# Nanobody designs against ribosomal protein mL49

The target was large ribosomal subunit protein mL49 from Choanephora cucurbitarum.

Target sequence: MLRHIAQSTFQSTKRFYSTPAYTISRTTNKGLPVYSEYKNGNTRLLTIIRRIQGDSNALAKDLVNDFPEAVVQVKPTTKHVVIKGNHVNEIKEWLISKGF

Starting nanobody, numbered sequentially along the chain: QVQLQESGGGLVQAGGSLRLSCAASGGISSMNSVAWFRQAPGKAREFAAGIFVKSGGTDYEDSVKGRFTISRDNAKNTMYLQMNSLKPEDTAVYYCAATPIITDGVPRSENLFNYWGKGTQVTVSS

This is the structural model for those sequences.
């Protein structure tokens, strides 16, 4: 799969190449904080984006713009963004394409 | 996708009434919420009223509560904002907006709304 950094042809550090309304903090192992979760006795799969700094509503809006069929929820207390289904790898690739 | 078109704006005397319409084309039924935002000259765009598409549950900004009523007509894919007891401070461009994003309450942040109309001017003279 090909990936492109939308805001820059140069990326050598953990710098942000735009002034986004949100950022995603990688884990100590430098992984993106995107996880699958099972609800209701494994009958409901979710993809959860964690470690969102700033405006998680803007992240959810960007997801819907790029994935119009996705069912996206914002959890206001935790600021997590939840996508119905198991989309962990696709969401990680998407975040990388945004420069995270 | 959803396209939104507002109508019904205009000039009205203070204390008067207007009814705004928002015609939706495409998949309004797949939206979680529709809302009216307004932007007064030189100010940020702000939430006025919103409605859940499925349940019909509503929410209002405090300054319009009791005067404005949001409603929808599923048969016509049309949302309405009935504005009564209008005041000069209600003067603004009014925007219809829609979102599929799921929230715990009626969403109030413009950053949650993906689809926007072009707006309709409401001017309330004193």
């Amino acid at each position: 799969m090909l990936r492109h950094i939308a805001q820059s042809t140069f990326q050598s550090t953990k710098r942000f190449y735009s002034t986004p309304a949100y950022t995603i903090s990688r884990t100590t192992n430098k992984g993106l904080p995107v996880y699958s979760e099972y609800k209701n006795g494994n009958t409901r799969l979710l993809t959860i984006i964690r470690r969102i700094q700033g405006d998680s509503n803007a992240l959810a809006k960007d997801l819907v713009n790029d994935f119009p069929e996705a069912v996206v929820q914002v959890k206001p207390t935790t600021k997590h963004v939840v996508i119905k289904g198991n989309h962990v790898n696709e969401i990680k690739e998407w975040l990388i394409s945004k420069g995270f | 996708q959803v396209q939104l078109q507002e109508s019904g704006g205009g000039l009205v005397q203070a204390g008067g009434s207007l009814r705004l319409s928002c015609a939706a084309s495409g998949g309004i039924s797949s939206m979680n919420s529709v809302a009216w935002f307004r932007q007064a000259p030189g100010k940020a765009r702000e939430f006025a009223a919103g409605i859940f598409v499925k349940s019909g549950g509503t929410d209002y900004e405090d300054s319009v509560k009791g005067r404005f009523t949001i409603s929808r007509d599923n048969a016509k894919n049309t949302m309405y904002l009935q504005m009564n007891s209008l005041k000069p401070e209600d003067t603004a461009v009014y925007y219809c907006a829609a979102t599929p994003i799921i929230t715990d309450g009626v969403p109030r942040s413009e950053n949650l709304f993906n689809y926007w109309g072009k707006g309709t001017q409401v001017t309330v003279s004193s």

All structures and binding outcomes here were computed predictions, and none was measured in an experiment.

## Design 1: I102V

With I102V, the binder was predicted to rank far below the template (the best design so far, initially the starting nanobody). Ile102, in the binder's CDR3, had formed backbone-to-backbone hydrogen bonds with Val72 and Val74 of a target strand and rested against Gln73. The variant could not be placed reliably. Valine offers the same backbone groups, so its shorter side chain may have given too little support to the pairing.

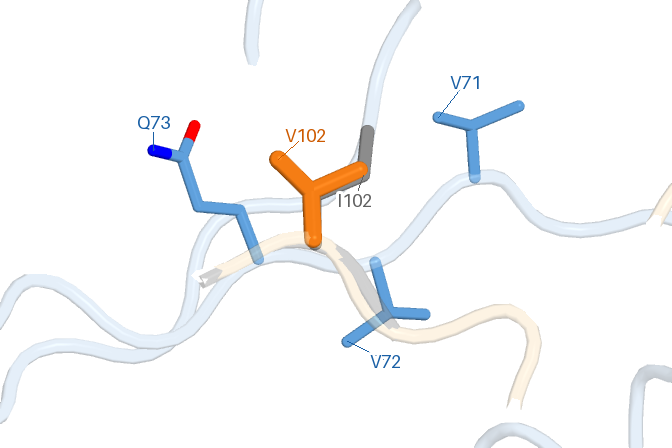
I102V beside target Val71, Val72 and Gln73, with the old side chain in gray, the new one in orange and target residues in blue. In every panel, a dashed line is a polar contact in that particular model; the text goes by what most predictions agree on, which may be fewer bonds.

## Design 2: I101P

I101P sent predicted binding sharply down from the template. The binder's Ile101 had lain against Ala60 and Val64, a nonpolar patch on a target helix, and the variant had no dependable placement. Proline has less reach and constrains the backbone, which may have disturbed both this contact and the strand pairing next door.

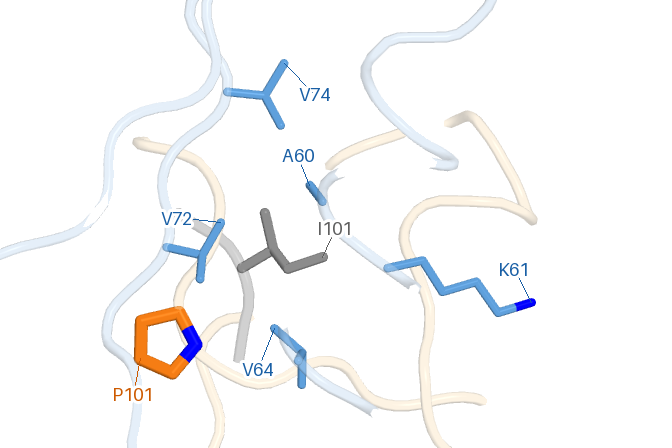
I101P laid onto the template's pose, near target Ala60, Lys61, Val64, Val72 and Val74.

## Design 3: D104Y

D104Y was a large predicted regression from the template. The binder's Asp104 had sat against Pro76, in the target loop just past the strand. With tyrosine, the binding position became uncertain. The added bulk or the lost negative charge could have been responsible.

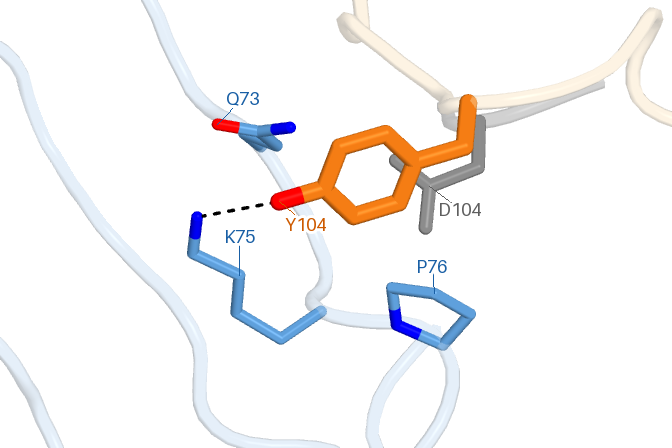
D104Y with target Gln73, Lys75 and Pro76.

## Design 4: N114Q

With N114Q, the binder likely ranked well below the template. Asn114, late in CDR3, had hydrogen-bonded to the target's Lys61 backbone and to Asn65 while touching Val64. Glutamine carries the same amide one carbon farther out, yet no credible complex emerged, so keeping that chemical group was apparently not enough.

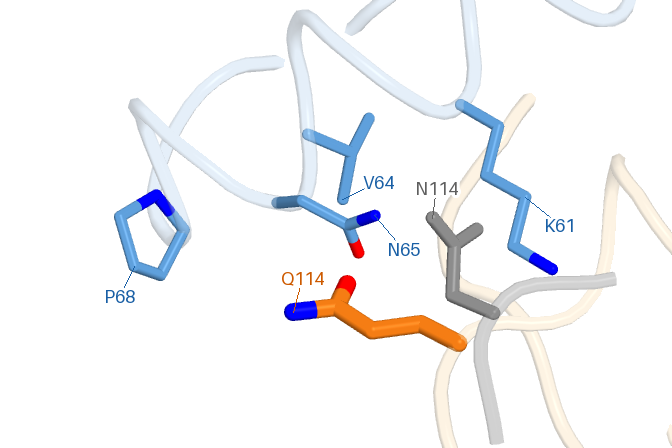
N114Q with target Lys61, Val64, Asn65 and Pro68.

## Design 5: N114K

N114K left predicted binding about level with the template, which was kept. In place of the asparagine's two hydrogen bonds, Lys114 made one to the target's Val64 backbone and lay along Val64 and Asn65. The binder's Ile101 also gained contact with target Lys61. The new contacts may have roughly offset the lost ones.

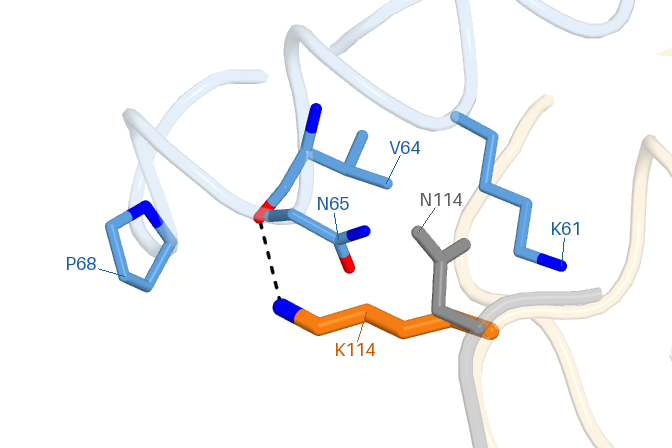
N114K with target Lys61, Val64, Asn65 and Pro68.

## Design 6: N114T

N114T marked a steep predicted decline from the template. No trustworthy pose was found to compare with the asparagine's contacts to target Lys61, Val64 and Asn65. Threonine is short and branches next to the backbone, which may have fitted poorly against this helix.

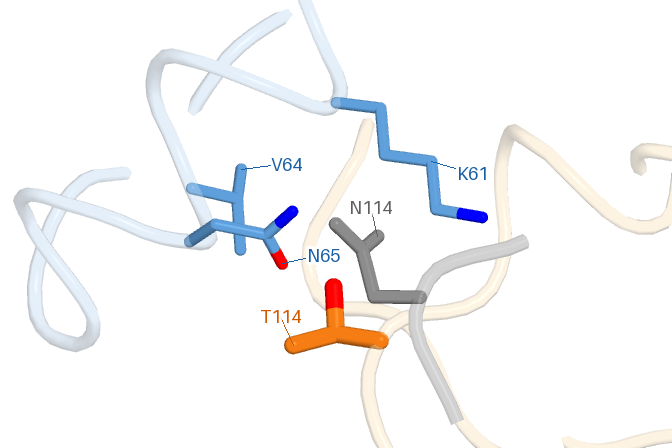
N114T with target Lys61, Val64 and Asn65.

## Design 7: F113V

With F113V, the binder was expected to fall far behind the template. Its Phe113 had only grazed target Lys61, yet the variant's position on the target was unresolved. So slight a contact did not explain the result. The ring may instead have helped hold CDR3 in shape.

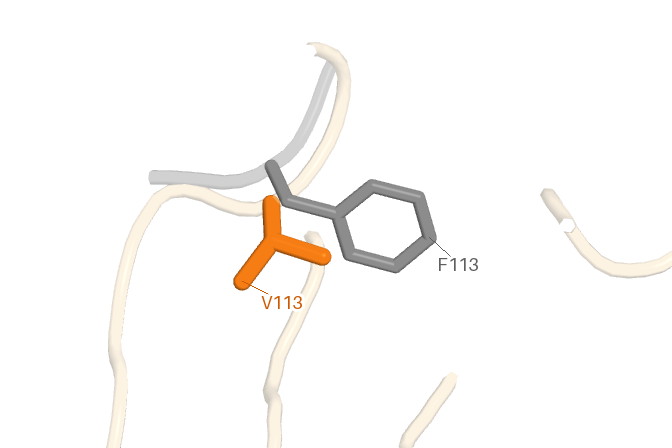
F113V, with no target residue close enough to be drawn.

## Design 8: N114L

N114L held predicted binding roughly flat, and the template stayed. Leu114 traded the asparagine's hydrogen bonds for nonpolar contact with target Lys61 and Val64. Elsewhere, the binder's Ile101 reached Lys61 and its Asn111 gained a hydrogen bond to target Asn57. Hydrogen bonding at 114 thus seemed dispensable, though the contacts did not explain why leucine and lysine were tolerated and glutamine was not.

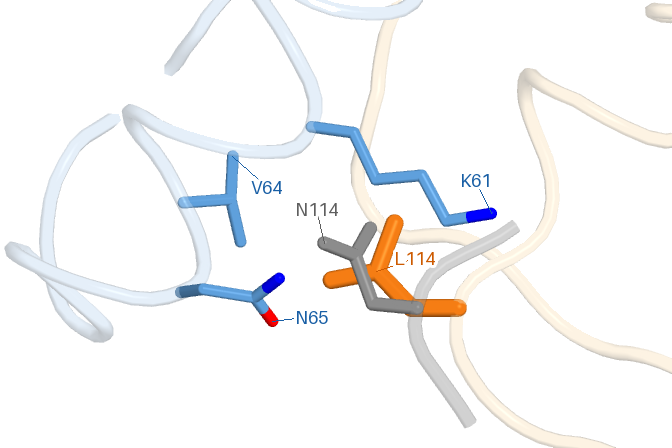
N114L with target Lys61, Val64 and Asn65.

## Design 9: L112M

L112M was predicted to be a major step back from the template. The binder's Leu112 had leaned on Asn57 in the target helix, and the variant settled into no reliable pose. Methionine is also hydrophobic but is unbranched and more flexible, so leucine's shape may have mattered.

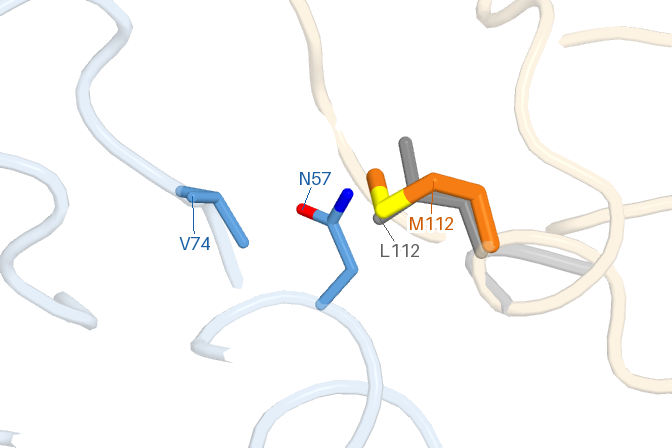
L112M with target Asn57 and Val74.

## Design 10: S109Q

With S109Q, the binder likely ranked above the template. Ser109, in CDR3, had scarcely reached target Asn57, whereas Gln109 formed a hydrogen bond with it. The binder's Ile101 also picked up contact with target Lys61. The longer side chain probably bridged a gap, bringing an amide to a partner that can both donate and accept hydrogen bonds. This design became the template.

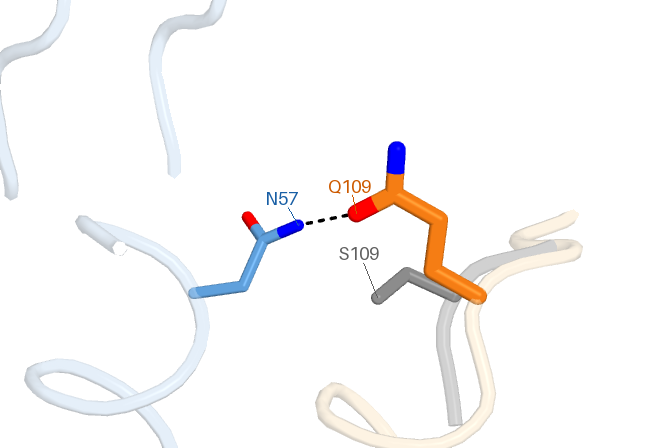
S109Q with target Asn57.

## Design 11: N111S

N111S lowered predicted binding greatly relative to the new template. The binder's Asn111 had hydrogen-bonded to Asp55, in the target loop leading into the helix. Ser111 only brushed Asp55, Asn57 and Lys61. In this setting, the shorter side chain seemed unable to replace the lost bond.

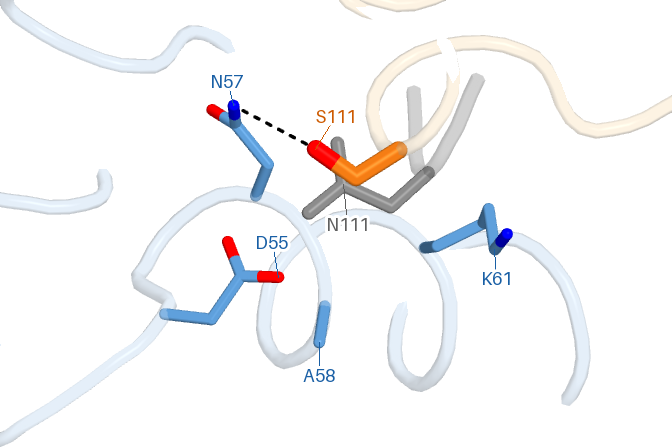
N111S with target Asp55, Asn57, Ala58 and Lys61.

## Design 12: T103K

T103K was a severe predicted setback against the template. The binder's Thr103, next to the strand-pairing residue, had made only glancing contact with target Val74. The variant could not be positioned with confidence. Threonine's branched side chain favors an extended backbone, and a long, charged lysine may have unsettled this stretch.

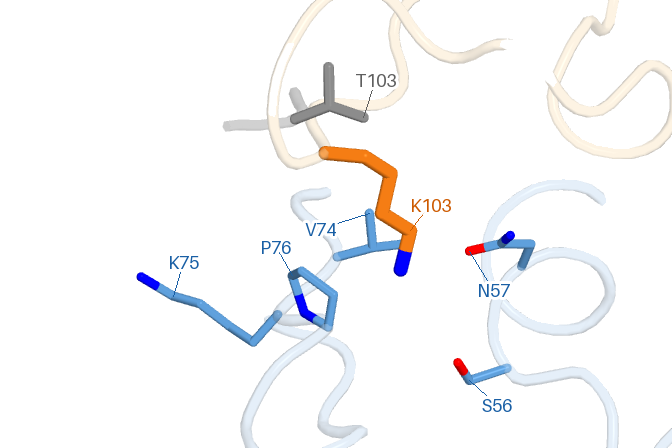
T103K laid onto the template's pose, near target Ser56, Asn57, Val74, Lys75 and Pro76.

## Design 13: P107N

With P107N, the binder was predicted to rank below the template. Neither proline nor asparagine at this CDR3 position touched the target consistently, so the contacts offered no explanation. Proline restricts backbone motion and may have steadied the loop.

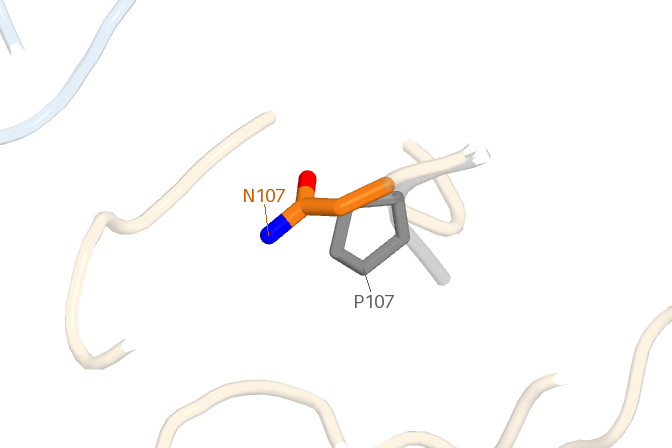
P107N, with no target residue close enough to be drawn.

## Design 14: I102Y

I102Y raised predicted binding over the template. Tyr102 kept isoleucine's backbone hydrogen bonds to target Val72 and Val74 and its contact with Gln73, and also reached Val71. The binder's Thr103 gained a hydrogen bond to the Val74 backbone. The broad ring probably covered more of the strand, consistent with the poor showing of the smaller valine. This design, carrying S109Q and I102Y, became the template.

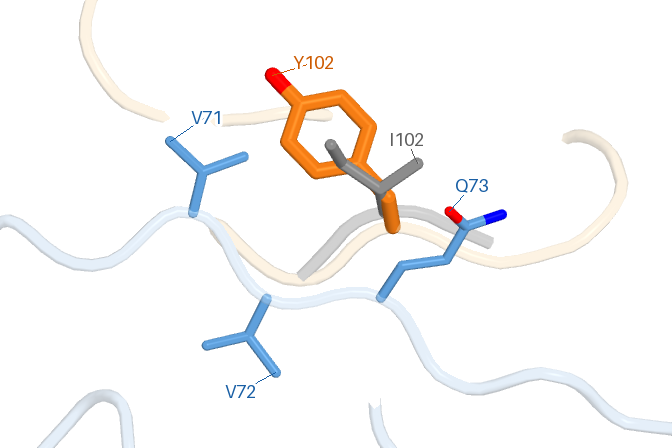
I102Y with target Val71, Val72 and Gln73.

## Design 15: N111S

N111S, now alongside Tyr102, brought no clear predicted change from the template, which was retained. Here the binder's Asn111 had hydrogen-bonded to target Asp55 and Asn57 and rested against the latter. Ser111 lost the Asp55 bond but kept one to Asn57 and bonded to Lys61 through its own backbone. These bonds, perhaps helped by a firmer hold on the strand, may explain why the mutation was tolerated here but not in design 11.

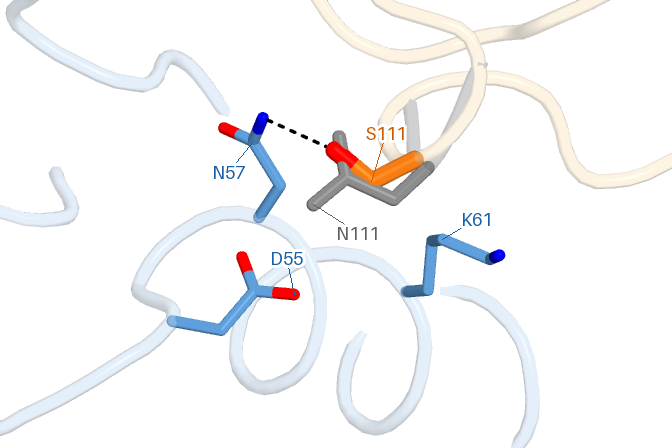
N111S with target Asp55, Asn57 and Lys61.

## Design 16: P107N

With P107N added to the Tyr102 template, the binder likely ranked far lower. Its Pro107 still had no consistent target contact, and this time the variant lacked a convincing pose. Losses in both backgrounds supported the inference that proline helped shape CDR3.

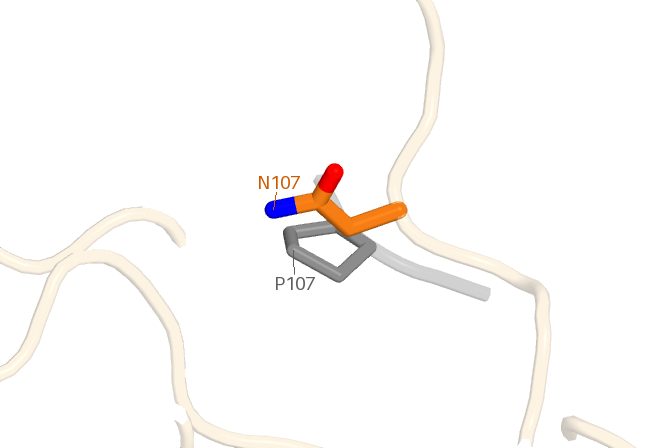
P107N, with no target residue near enough to appear.

## Design 17: F113I

F113I reduced predicted binding relative to the template. The binder's Phe113 now hydrogen-bonded to target Lys61 through its backbone, and Ile113 did the same, so the contacts did not account for the drop. Together with F113V, the result suggested that smaller, branched side chains could not replace the ring's support within the binder.

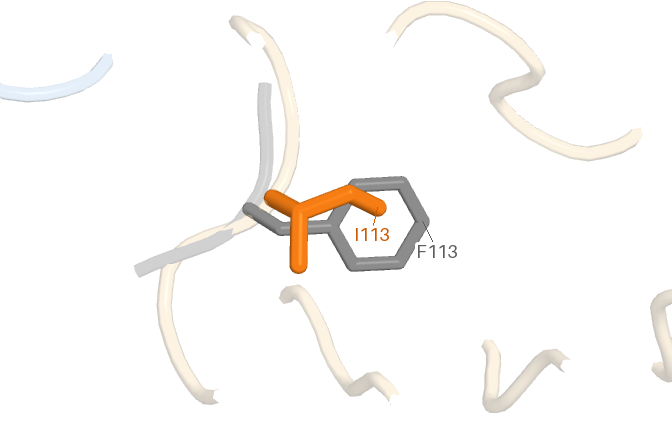
F113I, with no target residue close enough to be drawn.

## Design 18: T103S

T103S was a large predicted regression from the template. The binder's Thr103 had hydrogen-bonded to the target's Val74 backbone, and the variant could not be placed dependably. Serine keeps the hydroxyl but lacks the methyl group. Since lysine also fared badly, threonine's compact, branched shape may have been what this position needed.

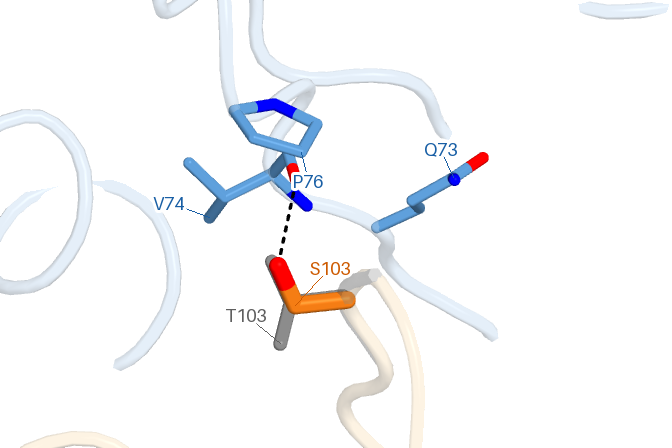
T103S with target Gln73, Val74 and Pro76.

## The final design

The best design overall was design 14, which combined S109Q and I102Y. It was predicted to bind far better than the starting nanobody, with moderate confidence in the modelled interface.

Final sequence: QVQLQESGGGLVQAGGSLRLSCAASGGISSMNSVAWFRQAPGKAREFAAGIFVKSGGTDYEDSVKGRFTISRDNAKNTMYLQMNSLKPEDTAVYYCAATPIYTDGVPRQENLFNYWGKGTQVTVSS

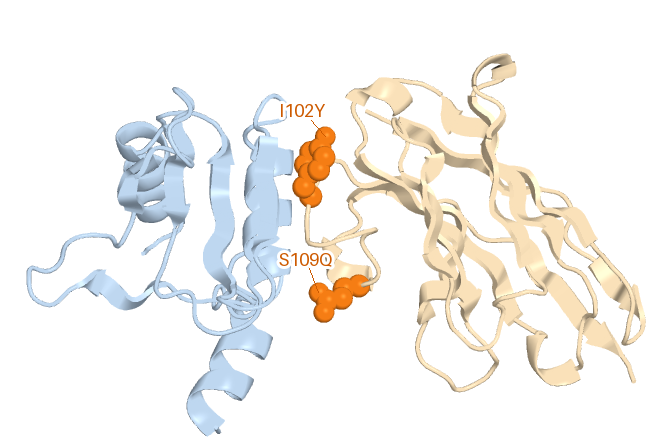
The whole final complex, with the target in pale blue, the binder in pale orange and the side chains that differ from the start as orange spheres.

## What the predictions favored

The modelled interface ran entirely through CDR3. Along the target strand, the predictions favored backbone pairing with Val72 and Val74, with a large side chain at binder position 102 covering Val71 and Gln73. Tyrosine ranked above isoleucine there, and valine far below it. Threonine was preferred at 103, where it bonded to the Val74 backbone, and aspartate over tyrosine at 104, beside target Pro76.

On the target helix, nonpolar binder residues covered the patch around Ala60 and Val64, with Ile101 touching both and Pro100, which was never varied, touching Val64. The polar end, at target Asp55 and Asn57, suited amides with enough reach: Gln109 and Asn111, with Leu112 alongside. Serine sufficed at 111 only once Tyr102 was present. Binder position 114 accepted asparagine, which bonded to target Asn65, as well as lysine or leucine, but not glutamine or threonine.

The predictions argued against proline at binder position 101 and against replacing Pro107 or Phe113, whose side chains may have shaped the loop despite little target contact. Chemical similarity was no guarantee either, since I102V, T103S, L112M and N114Q all brought large predicted losses.